Q: The target is a bacterial lysophospholipase: MMHGDEFRYRSKDDLNLYARVWRPEGDVRGVVALVHGLGEYGGRYVDIGHSFVDRGYAFVAGDLRGHGMSEGRRAFAARLDDFMDDLDQYCDEVRTRFPGKPLFLYGFSMGSTLGVAYLVRRHPRLAGVILCSGGFVMPPASAAAMSKVKALRHLVPTMAVSNGMGAMRDKVCHDVTVLDAYDADPLVYKKITVGLAAVIGEANAEALVRAGEIQVPLLVMHGEDDVIALPEGSQRLAAGASGDVTLKLWPGLYHFIHHEPDGAKERVLAFAADWLDAHVTG

The starting minibinder is: MTREEVKRIFKELLEELDKAKDGELSKEQLKEILKGAKRHPEEYGNNDLYEKAKKRIIKLIKK

Here is the predicted structure of the unmutated complex.
Amino acid sequence: MMHGDEFRYRSKDDLNLYARVWRPEGDVRGVVALVHGLGEYGGRYVDIGHSFVDRGYAFVAGDLRGHGMSEGRRAFAARLDDFMDDLDQYCDEVRTRFPGKPLFLYGFSMGSTLGVAYLVRRHPRLAGVILCSGGFVMPPASAAAMSKVKALRHLVPTMAVSNGMGAMRDKVCHDVTVLDAYDADPLVYKKITVGLAAVIGEANAEALVRAGEIQVPLLVMHGEDDVIALPEGSQRLAAGASGDVTLKLWPGLYHFIHHEPDGAKERVLAFAADWLDAHVTG
Amino acid sequence: MTREEVKRIFKELLEELDKAKDGELSKEQLKEILKGAKRHPEEYGNNDLYEKAKKRIIKLIKK
């Protein structure tokens, strides 16, 4: 296993944020920077990072505020712009470490939502963005829960509630060992604050309305059997976005497409790497 | 918050408390909501919806 370096950087509101870096042998073709999903962290992306490193890309896996080894109340953000400011600093740190290299974002789930928000609010200079399993359209039970979030966000923004994954565990990923490792990982947080839920809901709604503002190359991927975040959301996002957009739906796959067994994760990651190769212009 | 925002917040809270099935909100969560609702009594004042929400939460805690 290639052991990466690590670095820390400071958010605008003075949180210490953590990131890991994996470098390929030899020349760096470009950089893929992770924006991970709710409750998880960059350390769960080692194998995914190796797929890109094997193709000559550096892989940077930052931990979002309130996640993993980054500071902040667990699974909490007061405002969507807190994440936007964090992503500005994160990308600046990546560019400092890899000057002149094309920079891509790789977003998963909540990270896809934050990636789109970043694109439309800040217009960053990126070579492209990969969006996996974005929560742009949520199942009806999750949509109904948003009514409770709206009622509570002004009274108890830091109150933690279930994130709903436990009830749908068997529909998250076909590989039980992945699910067991997720459950056993002490850095994985199984709840969400009311505040973060409200921020994510705001960003999901904004993404579908503002998709046409996306100007960077975009790869949108989704499992067709995803019941955590409906594939319809990725279809609508891709249809609304303009320019260079690739939509890839994966028959039979659940939410964790890059962890699916029986060769599926390898096909997903090879498709993503082939897309990077076509867009790296270097 | 404005007076109208306060009314809307507590109206929405009451609606969600009325929809909640038994056990959907834990006693600890209900206590947090009650504490949050009481945090700024000067903003909520003699608000009928606030008082109704408070009573409803206390009843749910005792269930």

A: The structures and binding effects discussed here may be plausible, but they are computed, not measured.

Q: The starting binder has no reliable pose, so its contacts are unknown. Judge the mutant with E16->L in helix 1, E24->M in a loop and I33->F in helix 2: does binding drop?

A: Yes, predicted binding drops. The mutant also lacks a reliable pose, so contacts cannot say why. The starting design remains the incumbent, the best so far.

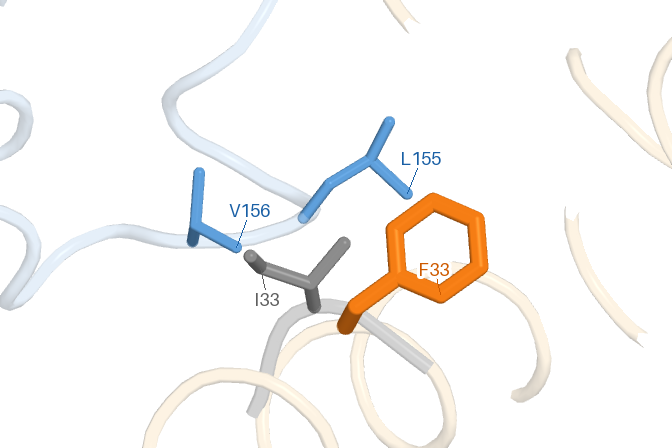
Binder I33->F near target L155 and V156, with the old binder overlaid on the new pose, the old side chain gray, the new orange and target residues blue. Here and below, any dashes link polar atoms that lie close in one sampled model; the discussion ignores those that don't recur across predictions.

Q: True or false: with H40->F in helix 2, the binder no longer binds as well as the incumbent.

A: False; it is predicted to bind far better and becomes the incumbent. A defined pose emerges, with F40 against target H154 and L155. A nonpolar ring probably suits that patch better than polar histidine.

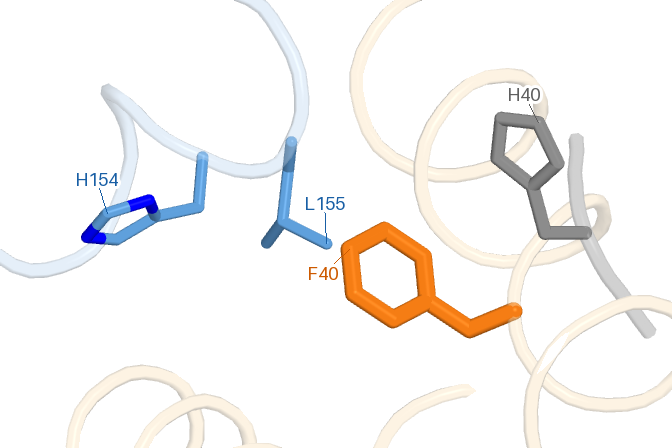
Binder H40->F beside target H154 and L155.

Q: Binder I9, in helix 1, and F40 touch target H154 and L155, while E32, in helix 2, meets target M159. With I9->S, E32->V and F40->L, is binding tighter or looser?

A: Far looser, by prediction, and the pose becomes uncertain. Shrinking two hydrophobic side chains on one patch is a plausible cause, though no mutation is isolated.

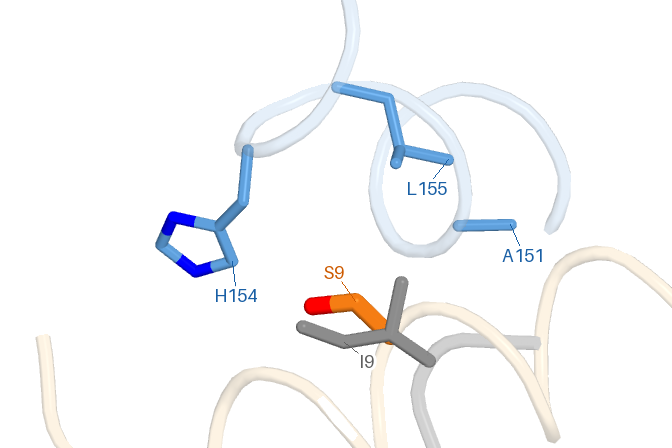
Binder I9->S with target A151, H154 and L155.

Q: Binder L14, in helix 1, and D48, in helix 3, make no lasting target contact. True or false: I9->V, L14->I and D48->E together favor binding.

A: False; they are predicted to disfavor it. V9 keeps isoleucine's partners and binder M1 reaches target H154, so the contacts leave the loss unexplained.

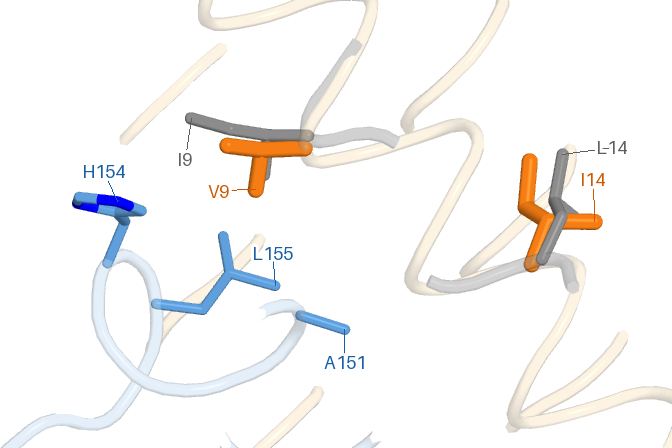
Binder I9->V and L14->I with target A151, H154 and L155.

Q: Binder E12, in helix 1, grazes target K150 and A151, and loop residue L25 has no steady partner. Do E12->D and L25->F hurt binding?

A: No, they are predicted to help greatly, and both carry forward. D12 settles against target A151 and F25 against target K148. The ring may cover lysine's hydrocarbon stem, but this mutant cannot apportion credit.

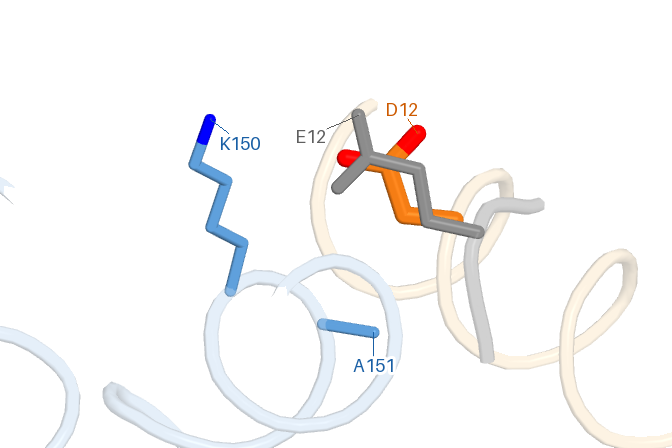
Binder E12->D beside target K150 and A151.

Q: Binder Q29, in helix 2, rests on target M159. Assess whether Q29->M is likely to gain or lose affinity.

A: Likely neither; predicted affinity holds, and the incumbent stays. M29 meets the same methionine, apparently no more usefully than glutamine.

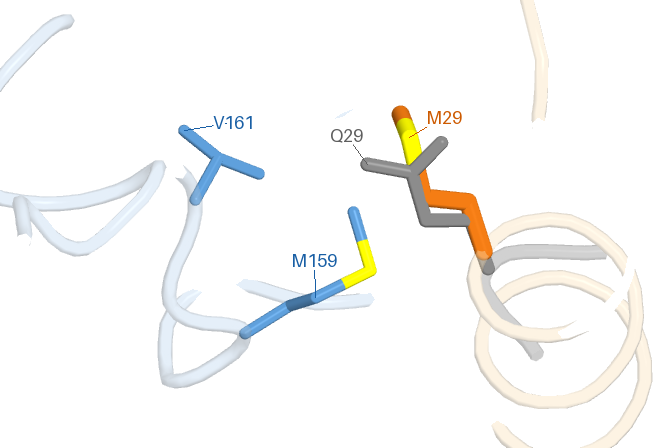
Binder Q29->M with target M159 and V161.

Q: Judge I9->Q, at the contact with target H154 and L155, plus E51->Q and K55->A, off the interface in helix 3: does binding drop?

A: Yes, modelled binding drops. Q9 retains those contacts and hydrogen-bonds to the backbone of target K150 and A151, while binder M1 touches target H154. The bonds may not repay the cost of stripping water from an amide, or the helix 3 mutations may be responsible.

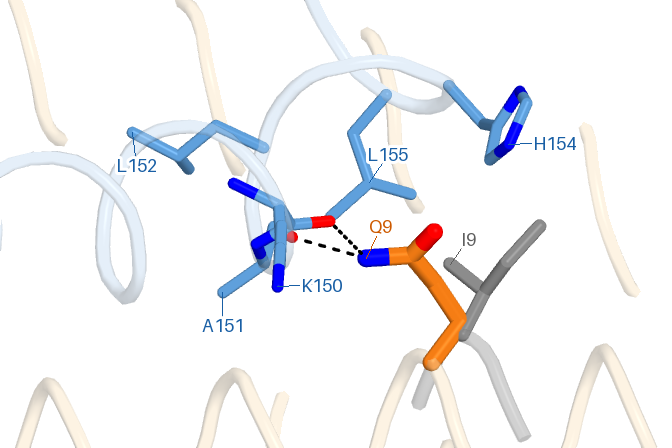
Binder I9->Q with target K150, A151, H154 and L155.

Q: Binder I9, D12 and F25 lie against target H154 and L155, A151, and K148, respectively. True or false: with I9->L, D12->L and F25->Y, binding falls short of the incumbent's.

A: True, and by a wide predicted margin. Both leucines keep their positions' partners and binder M1 gains target H154, but Y25 only brushes target K148 and L152. Binder E16 also loses its hydrogen bond and packing with target S147. Loosening around that site may explain the result.

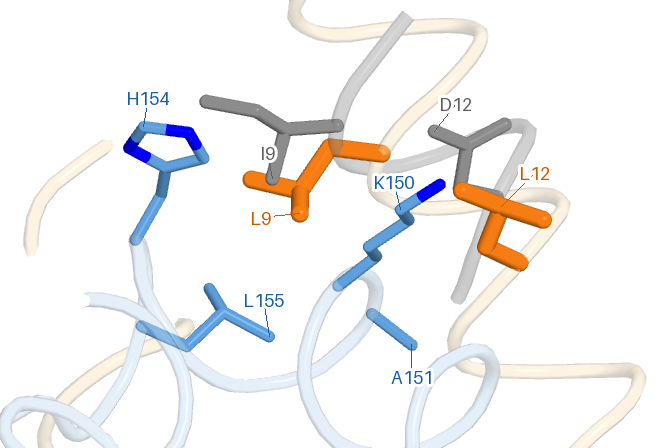
Binder I9->L and D12->L with target K150, A151, H154 and L155.

Q: Binder E16 hydrogen-bonds to target S147 and lies against it and K148. Does E16->K bind more tightly or more loosely than the incumbent?

A: Much more loosely, the prediction says. K16 touches target K148 and L152, without the hydrogen bond. Target K148 loses its salt bridge to binder E24 and its contact with F25, and binder I33 leaves target L152. A positive charge beside a lysine probably unsettles the whole cluster.

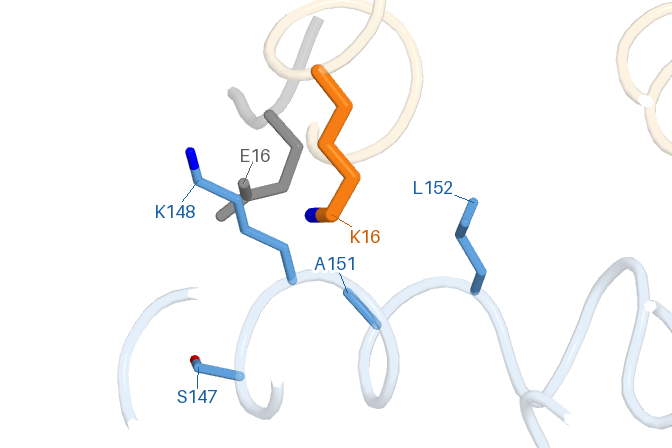
Binder E16->K with target S147, K148, A151 and L152.

Q: True or false: D12->E, restoring the binder's original residue opposite target A151, favors binding.

A: False; predicted binding is about the same, and D12 stays. E12 also rests on A151. Since either acid serves, the earlier large gain probably comes from L25->F.

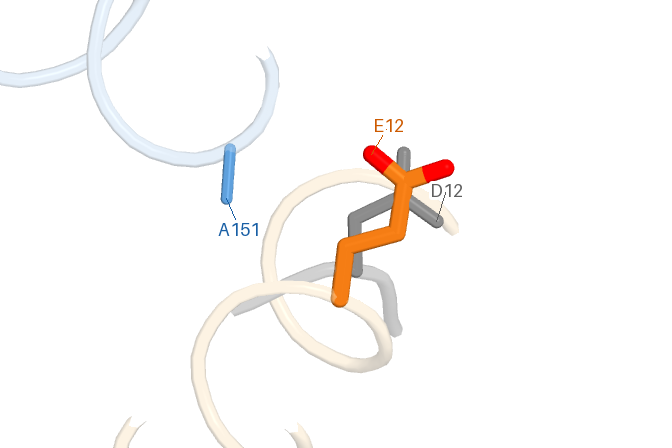
Binder D12->E beside target A151.

Q: Binder E32 leans on target M159. Does E32->Q hurt binding?

A: No, computed binding is essentially unchanged, and the incumbent stands. Q32 keeps the contact, suggesting that shape matters more than charge here.

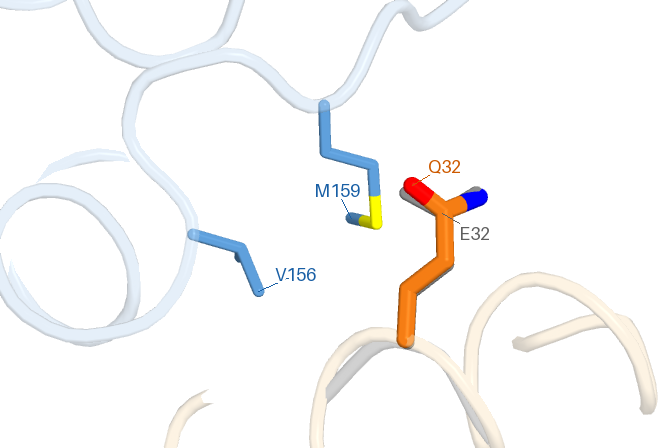
Binder E32->Q with target V156 and M159.

Q: Binder R39, in helix 2, skims target H154 and L155, while L14 and helix 3's I61 lack steady target contacts. Assess L14->I, R39->K and I61->L: is affinity gained or lost?

A: A loss is expected. K39 gives up arginine's faint contact, but that explains little, and changes in the binder's own packing could contribute.

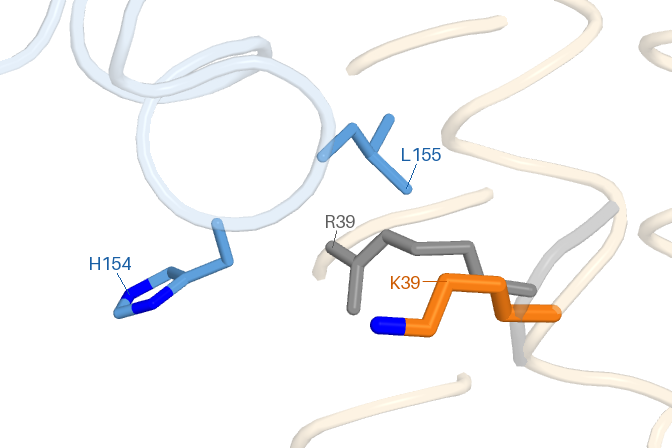
Binder R39->K with target H154 and L155.

Q: In helix 1, binder D12 touches target A151 and K19 just reaches target S147. Judge D12->P with K19->V: does binding drop?

A: Yes, predicted binding drops steeply, and no dependable pose remains. Proline lacks the backbone hydrogen that a helix needs and may distort this one, though valine is also a poor helix former.

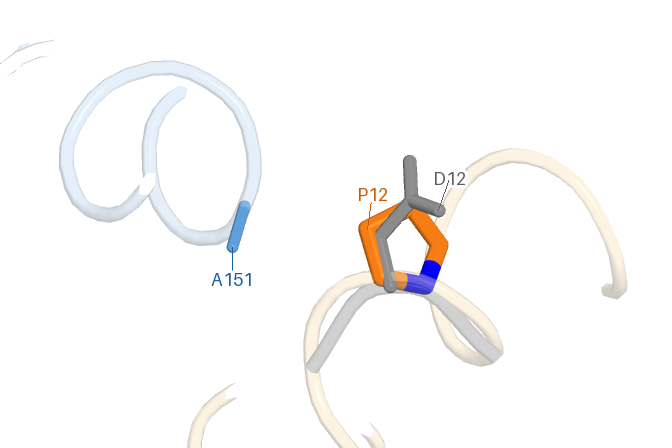
Binder D12->P near target A151.

Q: Binder M1 has no steady partner, E16 engages target S147 and K148, and E24 forms the salt bridge to target K148. True or false: with M1->S, E16->L and E24->W, the binder no longer matches the incumbent.

A: True, it is predicted to bind less well. L16 contacts target K148, A151 and L152, and W24 contacts K148, but the hydrogen bond and salt bridge vanish. Binder F25 and F40 also lose target K148 and H154, respectively. Hydrophobic bulk seems a poor substitute for these acids.

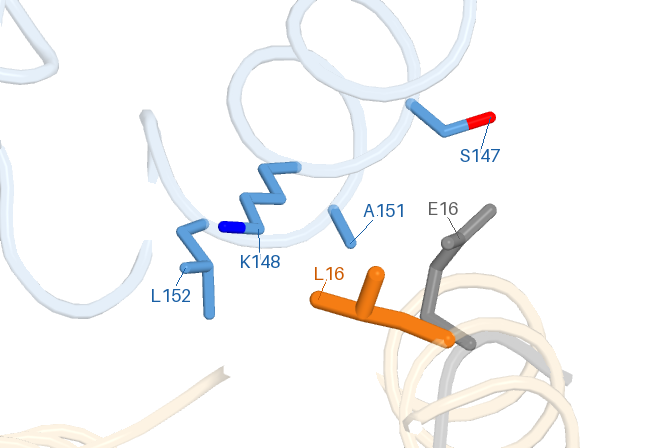
Binder E16->L with target S147, K148, A151 and L152.

Q: Binder E32 meets target M159, and R39 grazes target H154 and L155. With E32->L and R39->Y, is binding tighter or looser?

A: Far looser in the model. L32 still touches M159, while Y39 finds no lasting partner. Such a small contact change does not account for so large a loss.

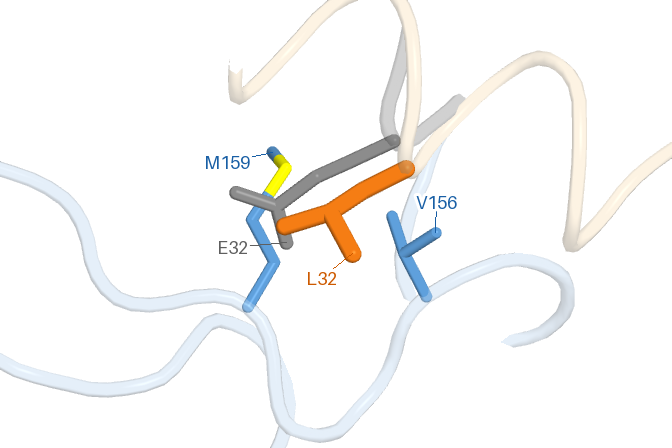
Binder E32->L with target V156 and M159.

Q: Binder E16 engages target S147 and K148, Q29 meets target M159, and R39 has its glancing contact. True or false: E16->D, Q29->V and R39->M favor binding.

A: False; they are predicted to disfavor it strongly, leaving the pose unresolved. Aspartate keeps the charge but may be too short to reach S147, although either other mutation could matter too.

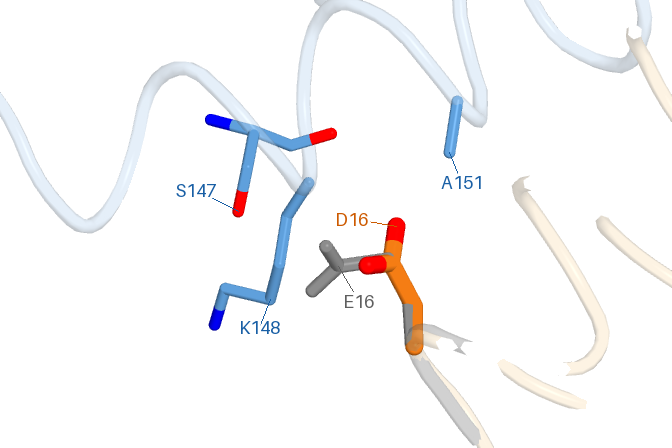
Binder E16->D, with the mutant overlaid on the earlier pose, near target S147, K148 and A151.

Q: Binder I9 touches target H154 and L155, Q29 touches target M159, and P41, in helix 2, has no steady target contact. Do I9->T, Q29->M and P41->F hurt binding?

A: No, they are predicted to help, making this the incumbent. T9 keeps only target L155, M29 rests on M159, and F41 remains off the interface. Binder M1 gains target H154, as it does in several losing mutants, and binder F10 loses target L155. These contacts do not explain the gain. Q29->M alone is neutral, which points to the other mutations or the combination.

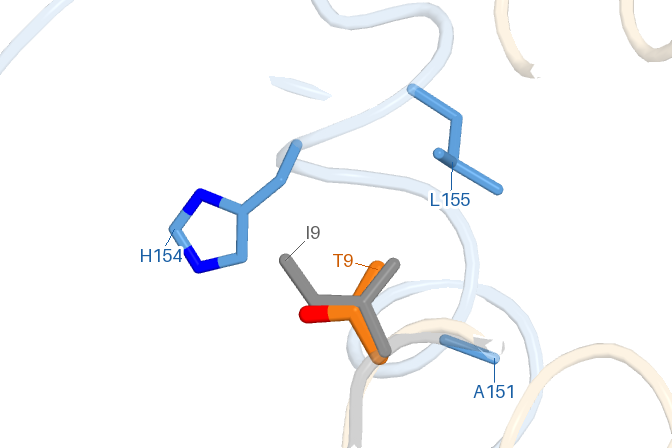
Binder I9->T with target A151, H154 and L155.

Q: Which design is best overall?

A: This incumbent, carrying I9->T, E12->D, L25->F, Q29->M, H40->F and P41->F. It has a confidently modelled interface and is predicted to bind far better than the start.

Its sequence is: MTREEVKRTFKDLLEELDKAKDGEFSKEMLKEILKGAKRFFEEYGNNDLYEKAKKRIIKLIKK

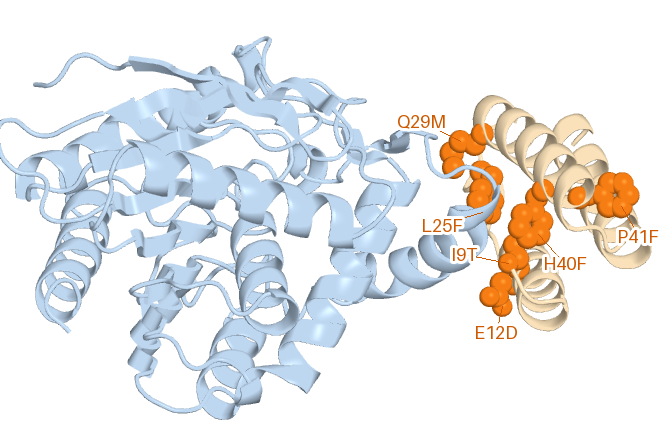
The final complex, with the target pale blue, the binder pale orange and side chains that differ from the start as orange spheres.

Q: What does this target want from a binder?

A: The predictions favor phenylalanine at binder position 40, against target H154 and L155, and at 25, against target K148. They also favor glutamates at 16, hydrogen-bonding to target S147, and at 24, pairing with target K148.

Around these, binder T9 and L13 cover target L155, I33 spans target L152 and M159, and M29 and E32 add to the packing on M159. Position 12 accepts either acid, 29 glutamine or methionine, and 32 glutamate or glutamine.

The clearest thing to avoid is lysine at binder position 16. The predictions also discourage proline within helix 1, hydrophobic replacements for E16 and E24, shrinking positions 9 and 40 together, and replacing R39, though each of those warnings rests on combined mutations.